# Reshaping a nanobody against a NIPSNAP protein

Our target was a NIPSNAP protein from Alphaproteobacteria.

Target sequence: MPQIIEILLYKLTPGTGGAFFETMQSISVPLHKQNGIDVVWHGQSMHDPDGYGLIRAFADMPALEAAQSALYASEAWRAGPREAIVSRIVTATRIVIPMNADAVNGLRKQGYYAHSAGS

Starting nanobody, numbered sequentially along the chain: QVQLVESGGGMVQPGGSLRLSCAASGFNFSRYSMSWVRRAPGKGPEWVSYISASGTVTIYADSVKGRFTISRDNAKNTLYLQMNSLKPEDTALYYCARFSKHFPFDYDYWGQGTQVTVSS

This is the structural model for those sequences.
């Protein structure tokens, strides 16, 4: 049962928000799942296509450190989506807060948001 | 140029102790959080322990808690891992890793690793 969530806010390189979302949805999020990381929600900000949010859930701080370290040190991340993700992030901010399972599930029920579904 | 150089590995019997060191150079060590990460043969990376830039916050993986102690000496630009009560499952190549300030929780620099082998 999740006891904490991490909320990440990214400012992306102008014009890259759509490509960032596609990389997150098709590569990065599946890789998170394969590494046991619960991606609760991710998407572009409605007011700014190059503003991006990511919400992940963990049992506690040691679980957060262990899971993220395993993912980001893995060959699959470093040879896969890392460059596409990291190169587009101009700034990143995060907070980590307590959150019960019902609230996490409420966030999860929201659909992912992207400004554009096509070219 | 950022450099991280691990040392202090070796072969020990179960129940033994080792102290690992990581010498840092080429950056302001005192401003960076650090971790120890290990890789057993044929396995992916496993996070061992975390220490904040000031050294005041330490976090351990459950598998090592109570046996390992992470510390740092910011005056000597050195990170340490004291490993007690070693078990065969602690056998791995141990790396120190620096946290990126650009992408929080991504490691941007790694050492070459030092081998720890625990066998009878």
């Amino acid at each position: 049962m999740p006891q904490i969530i991490e909320i990440l806010l990214y400012k992306l390189t102008p014009g890259t928000g759509g490509a960032f979302f596609e990389t997150m949805q098709s590569i990065s999020v599946p890789l998170h799942k394969q590494n046991g990381i619960d991606v609760v929600w991710h998407g572009q900000s409605m007011h700014d296509p190059d503003g991006y949010g990511l919400i992940r859930a963990f049992a506690d701080m040691p679980a957060l450190e262990a899971a993220q370290s395993a993912l980001y040190a893995s060959e699959a991340w470093r040879a896969g989506p890392r460059e596409a993700i990291v190169s587009r992030i101009v700034t990143a901010t995060r907070i980590v807060i307590p959150m019960n399972a019902d609230a996490v599930n409420g966030l999860r029920k929201q659909g992912y948001y992207a400004h554009s579904a096509g070219s | 140029q950022v450099q991280l150089v691990e040392s202090g590995g070796g072969m020990v019997q179960p129940g033994g102790s080792l102290r690992l060191s990581c010498a840092a150079s080429g950056f302001n060590f005192s401003r960076y959080s650090m971790s120890w990460v290990r890789r057993a043969p044929g396995k992916g990376p496993e996070w061992v322990s975390y220490i904040s830039a000031s050294g005041t916050v330490t976090i351990y993986a459950d598998s090592v808690k109570g046996r390992f102690t992470i510390s740092r000496d910011n005056a000597k630009n050195t990170l340490y891992l004291q490993m007690n009560s070693l078990k065969p499952e602690d056998t791995a190549l141990y790396y120190c890793a620096r946290f990126s300030k650009h992408f929080p929780f991504d490691y941007d620099y790694w050492g070459q690793g030092t081998q720890v082998t625990v066998s009878s």

Every structure and outcome here was computed, and nothing was measured in the laboratory.

## Variant 1

We began with I59->H/F105->I/Y107->N. The binder's I59, in CDR2, rested against target M61 and P62. In CDR3, F105 touched target L8, Q68, Y72 and R94, while Y107 hydrogen-bonded to target S69 and R78.

The combination was predicted to be damaging, and the starting design remained the current lead. No reliable pose emerged, perhaps because smaller or more polar side chains gave up too much packing.

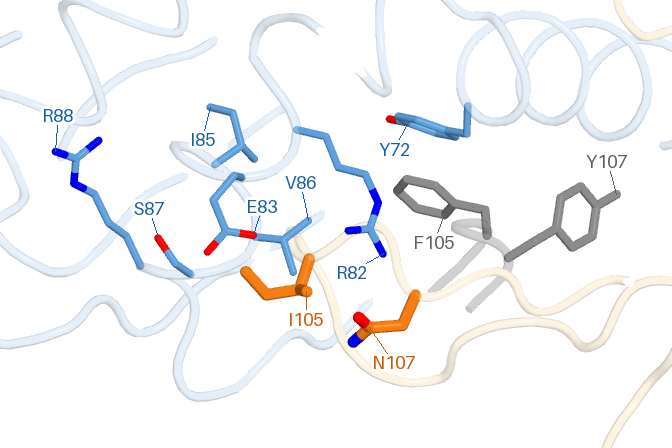
F105->I/Y107->N overlaid on the earlier pose near target Y72, R82 and V86, with old side chains gray, new ones orange and target residues blue. Only one of the repeated predictions is pictured each time, with dashes for its possible hydrogen bonds; the discussion ignores those that don't recur across predictions.

## Variant 2

Next came F99->D/P104->G, both in CDR3. The binder's F99 grazed target E65, and its P104 sat against target A92.

This pair was also predicted to be damaging. The nanobody could not be placed with confidence; an aspartate near the target's acidic E65 may have introduced repulsion.

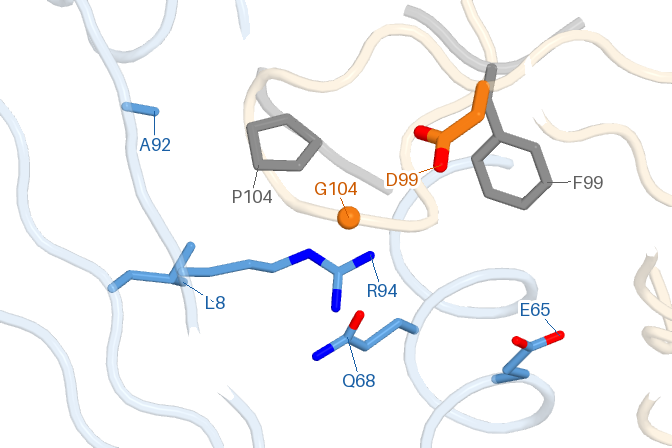
F99->D/P104->G near target L8, E65 and A92.

## Variant 3

In Y50->R/P104->G/Y107->F, the binder's Y50 had lain against target E65, P104 against target A92, and Y107 against target S69.

The prediction was a damaging change, with no dependable pose. Arginine might look like a natural partner for glutamate, but losing a ring at 50 or a hydroxyl at 107 could have outweighed any attraction.

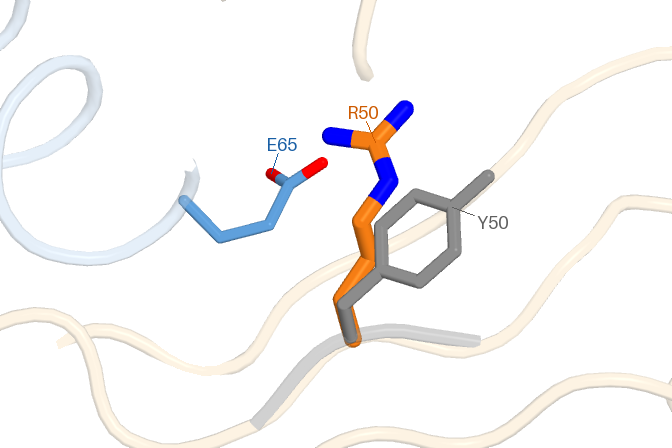
Y50->R beside target E65, overlaid on the earlier pose.

## Variant 4

With Y50->L/I59->L/D106->I, we come to the binder's D106, which formed salt bridges with target R78 and R82. Its Y50 and I59 covered target M61, P62 and E65.

These substitutions were predicted to be damaging, and the binding geometry was uncertain. Isoleucine cannot form a salt bridge, which offers one explanation, although the leucines may have contributed.

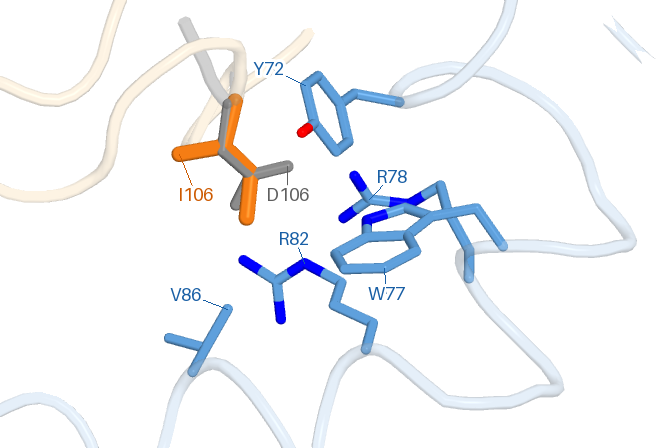
D106->I overlaid on the earlier pose near target W77, R78 and R82.

## Variant 5

Then came Y50->N/F103->R/F105->I. The binder's F103 nestled among target Y10, Y72, W77, I85, V86 and I89. Its Y50 met target E65, and its F105 lay by target Q68 and Y72.

Modelling marked this variant as damaging and gave no trustworthy pose. A charge probably suited that hydrophobic patch poorly, though two other aromatic rings disappeared at the same time.

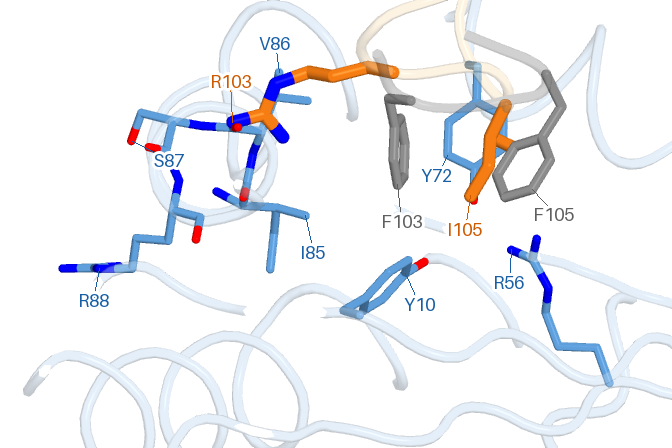
F103->R/F105->I overlaid on the earlier pose near target Y10, Y72 and V86.

## Variant 6

F105->M/D106->S/Y107->W changed consecutive binder residues whose partners included target Y72, the R78 and R82 pair, and S69, respectively.

The predicted effect was damaging. The new contacts could not be established, but a neutral serine would presumably have left the target's arginines without their countercharge.

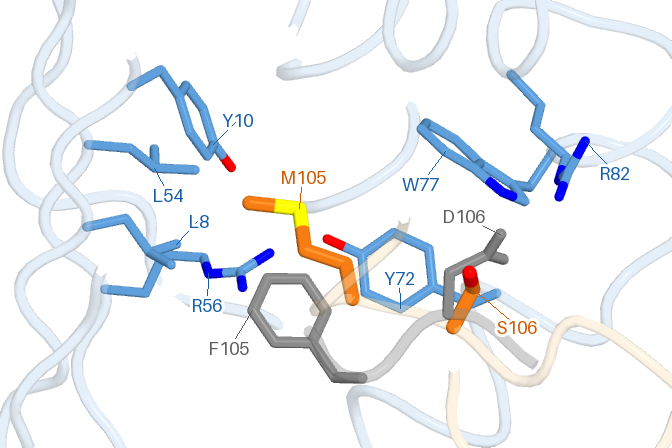
F105->M/D106->S overlaid on the earlier pose near target Y72, W77 and R82.

## Variant 7

Now consider A53->S/H102->L/D106->E. The binder's A53 had no lasting contact, H102 brushed target I89 and A92, and D106 paired with the target's arginines.

Although the charge was preserved, the variant was predicted to be damaging, and its pose was unresolved. Glutamate's extra length may have misplaced the carboxylate, but that substitution was not tested alone.

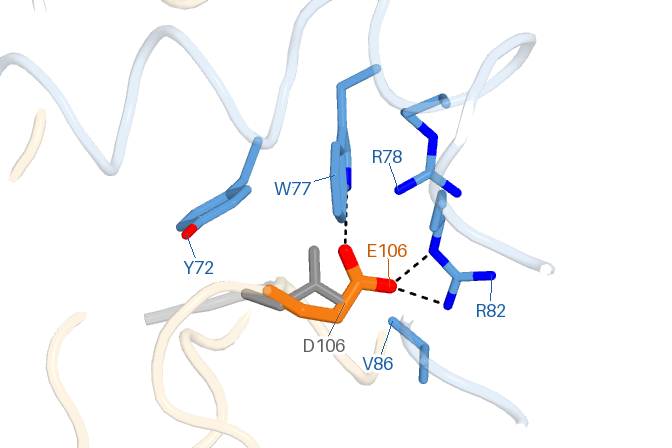
D106->E near target W77, R78 and R82.

## Variant 8

F99->L/K101->H/H102->F lay entirely in CDR3. The binder's F99 skimmed target E65, H102 lightly met target I89 and A92, and K101 had no regular partner.

This set came out as damaging in the prediction, leaving the starting design as the current lead. No credible pose was found, and such faint original contacts did not explain the loss.

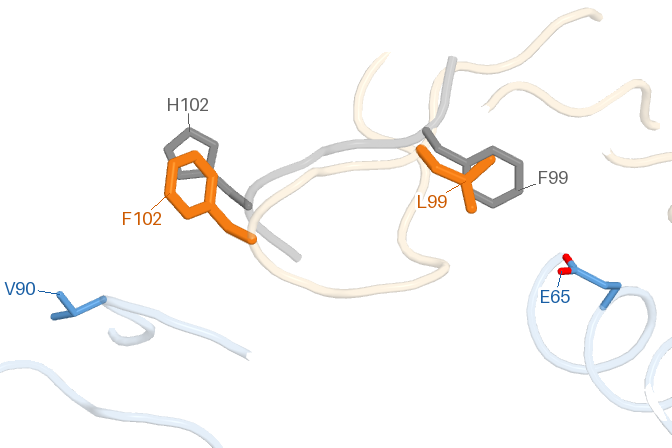
F99->L/H102->F near target E65 and V90.

## Variant 9

K101->H/P104->G combined two substitutions we have already met. The binder's K101 made no consistent contact, while P104 leaned on target A92.

Together they were predicted to be advantageous, and this variant became the current lead. H101 still had no steady partner, and G104 only grazed target L8, but the pose shifted. Framework residues V37, P45 and W47 gained target A73, E75 and A70, respectively. Meanwhile, W47 left target P62 and E65, and F105 left target L8.

Glycine's flexibility may have let the nanobody resettle. Yet both substitutions had appeared in damaging variants, so any benefit seemed to depend on context.

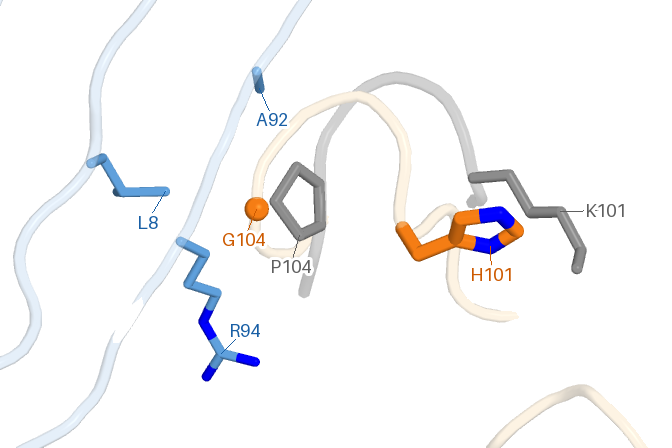
K101->H/P104->G near target L8, A92 and R94.

## Variant 10

From there came H101->R/G104->P/D106->E. The binder's H101 lacked a stable contact and G104 brushed target L8. Its D106 bridged to target R78 and R82 and hydrogen-bonded to target W77.

The result was predicted to be strongly damaging, with no settled pose. Proline may have stiffened the loop again, and glutamate may once more have fitted the arginines poorly.

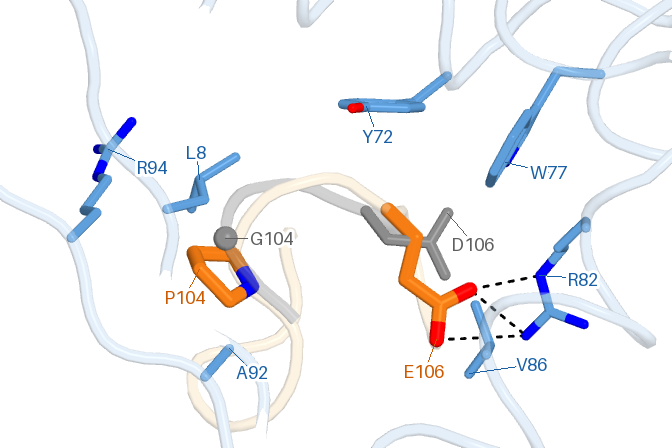
G104->P/D106->E near target L8, W77, R82 and A92.

## Variant 11

F103->V/F105->R/Y107->R replaced three of the binder's aromatics. F103 had touched target V86 and I89, F105 target Q68 and Y72, and Y107 target S69, Y72, A73 and R78.

The computed effect was severely damaging, and the placement was unreliable. Added positive charge near the target's arginines, together with lost ring packing, was a plausible cause.

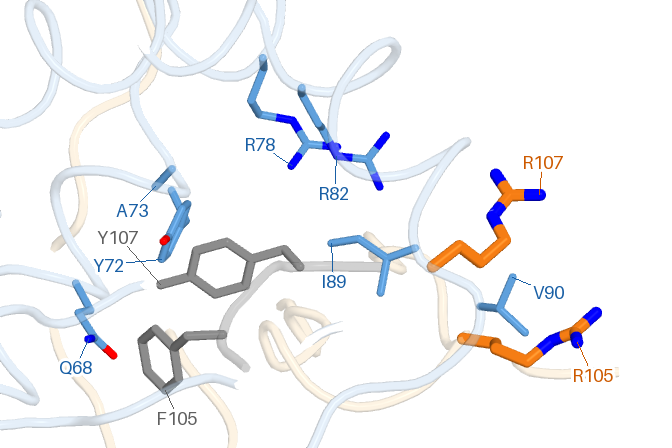
F105->R/Y107->R overlaid on the earlier pose near target Y72, R78 and R82.

## Variant 12

Next was Y50->M/F105->W. The binder's Y50 hydrogen-bonded to target E65, while F105 rested on target Q68 and Y72.

This pair was predicted to be highly damaging and yielded no convincing pose. Methionine lacks the hydroxyl for that hydrogen bond, and tryptophan may have been too bulky; either could have been responsible.

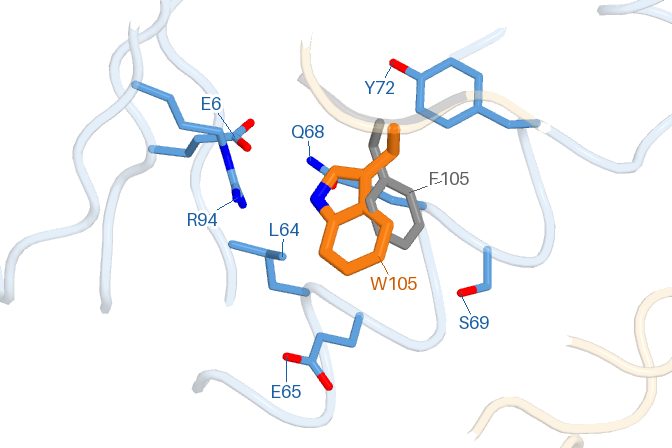
F105->W near target Q68, Y72 and R94.

## Variant 13

In V57->T/F103->I/F105->Y, the binder's V57 had no persistent contact. Its F103 lay against target V86 and I89, and F105 against target Q68 and Y72.

The prediction was advantageous, so all three substitutions entered the current lead. T57 just reached target E65, I103 kept target I89, and Y105 met target L8, Y72 and R94. Tyrosine may have suited this partly polar site by keeping a ring and adding a hydroxyl, although no single substitution could take the credit.

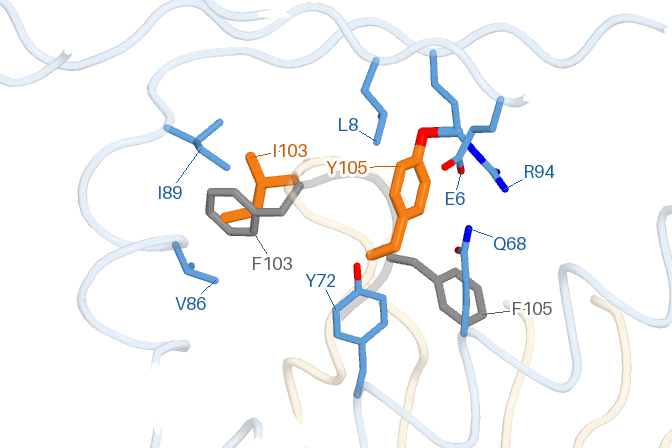
F103->I/F105->Y near target L8, Y72, I89 and R94.

## Variant 14

T57->R/D106->W/Y107->W followed. The binder's T57 grazed target E65, and D106 engaged target W77, R78 and R82. Its Y107 hydrogen-bonded to the backbone of target S69 and lay along target Y72 and A73.

Here the change was predicted to be very damaging. With no secure pose, we can only infer that lost salt bridges and bulky indole rings disrupted the fit.

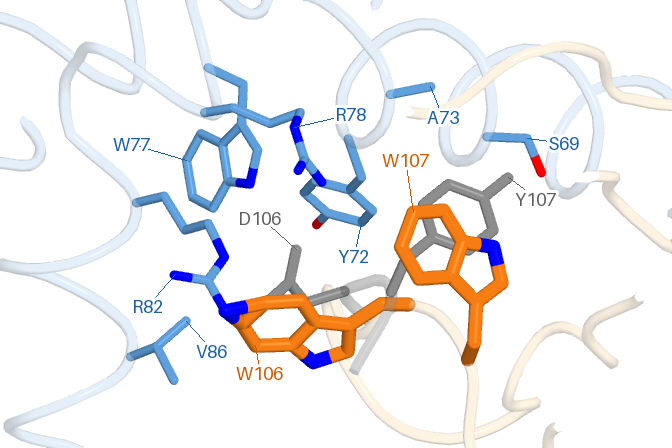
D106->W/Y107->W near target S69, W77, R78 and R82.

## Variant 15

R31->N/S54->G/F99->H altered each CDR. Neither R31 nor S54 of the binder contacted the target steadily, and F99 only skimmed target Q68.

This variant was predicted to be strongly advantageous and became the current lead. H99 settled against target S69, while N31 and G54 remained without steady partners. The binder's Y105 exchanged target L8 and Y72 for L64 and E65, and gained a backbone hydrogen bond to target Q68. A smaller, polar ring at 99 may have fitted this helix better, though indirect effects of the other substitutions were possible.

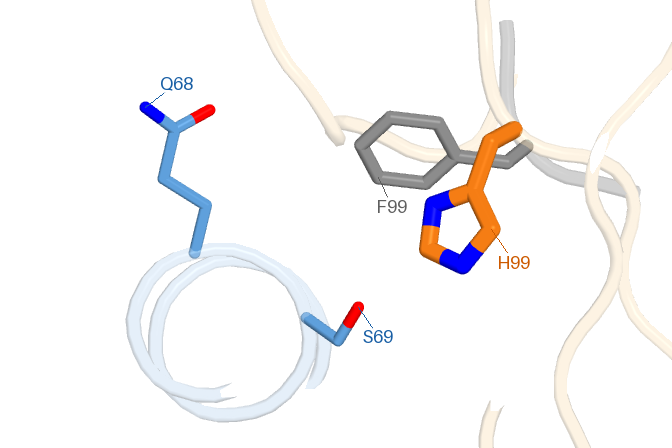
F99->H beside target Q68 and S69.

## Variant 16

I103->F/Y105->F restored two original phenylalanines. The binder's I103 had been touching target Y10, and Y105 target L64, E65 and Q68.

The reversal was predicted to be strongly damaging. Yet F103 reached target Y10, W77, V86 and I89, while F105 kept the tyrosine's partners and added target R94. The contacts did not explain this outcome, a reminder that broader packing need not make a better design.

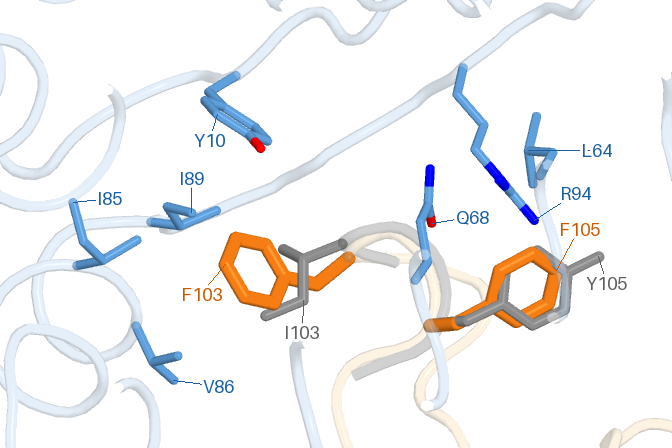
I103->F/Y105->F near target Y10, Q68, I89 and R94.

## Variant 17

In I59->F/I103->M/Y105->F, the binder's I59 had rested on target P62, E65 and A66, I103 on target Y10, and Y105 on target L64, E65 and Q68.

Modelling judged this heavily damaging and left the pose undetermined. A ring at 59 may have crowded the helix, and losing I103 and Y105 had already been unfavorable in variant 16.

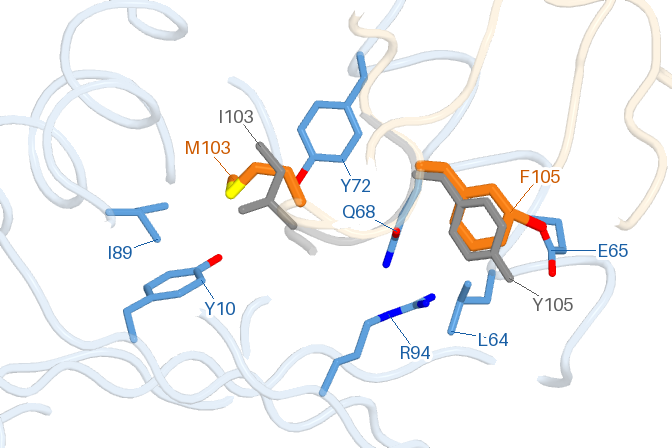
I103->M/Y105->F near target Y10, L64, E65 and Q68.

## What the predictions favored

The best design was variant 15, predicted to be strongly advantageous over the start. It carried R31->N/S54->G/V57->T/F99->H/K101->H/F103->I/P104->G/F105->Y.

Final sequence: QVQLVESGGGMVQPGGSLRLSCAASGFNFSNYSMSWVRRAPGKGPEWVSYISAGGTTTIYADSVKGRFTISRDNAKNTLYLQMNSLKPEDTALYYCARHSHHIGYDYDYWGQGTQVTVSS

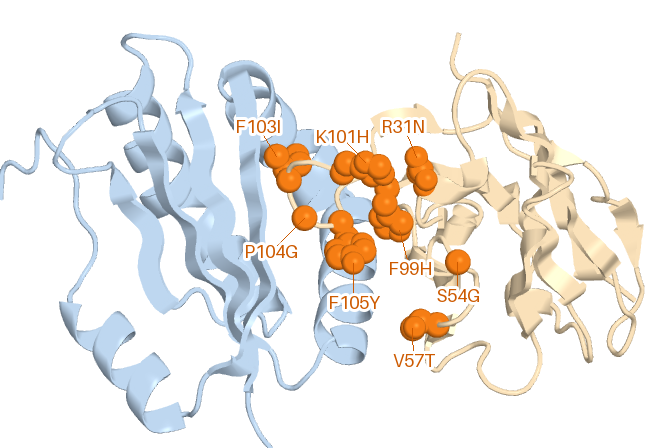
The final complex, with the target pale blue, the binder pale orange and side chains differing from the start as orange spheres.

Its confidently modelled interface lay mostly on the target's helices. The predictions favored a short acidic side chain at binder position 106, pairing with target R78 and R82 and hydrogen-bonding to target W77. They favored tyrosines that both packed and hydrogen-bonded, Y50 with target E65 and Y107 with target S69, and an aliphatic I59 against target P62, E65 and A66. Every variant altering these positions fared worse, though always with other substitutions present.

Elsewhere in CDR3, the preferred combination was histidine at 99, isoleucine at 103, flexible glycine at 104 and tyrosine at 105. The framework contributed too: V37, P45, W47 and W110 supplied packing, and R39 formed a salt bridge with target E75.

So, against this target, the predictions argued for keeping that aspartate and those tyrosines while exploring loosely engaged loop positions. They argued against combinations that swapped interface aromatics for arginine, put tryptophan at binder positions 105 to 107, or restored both phenylalanines at 103 and 105.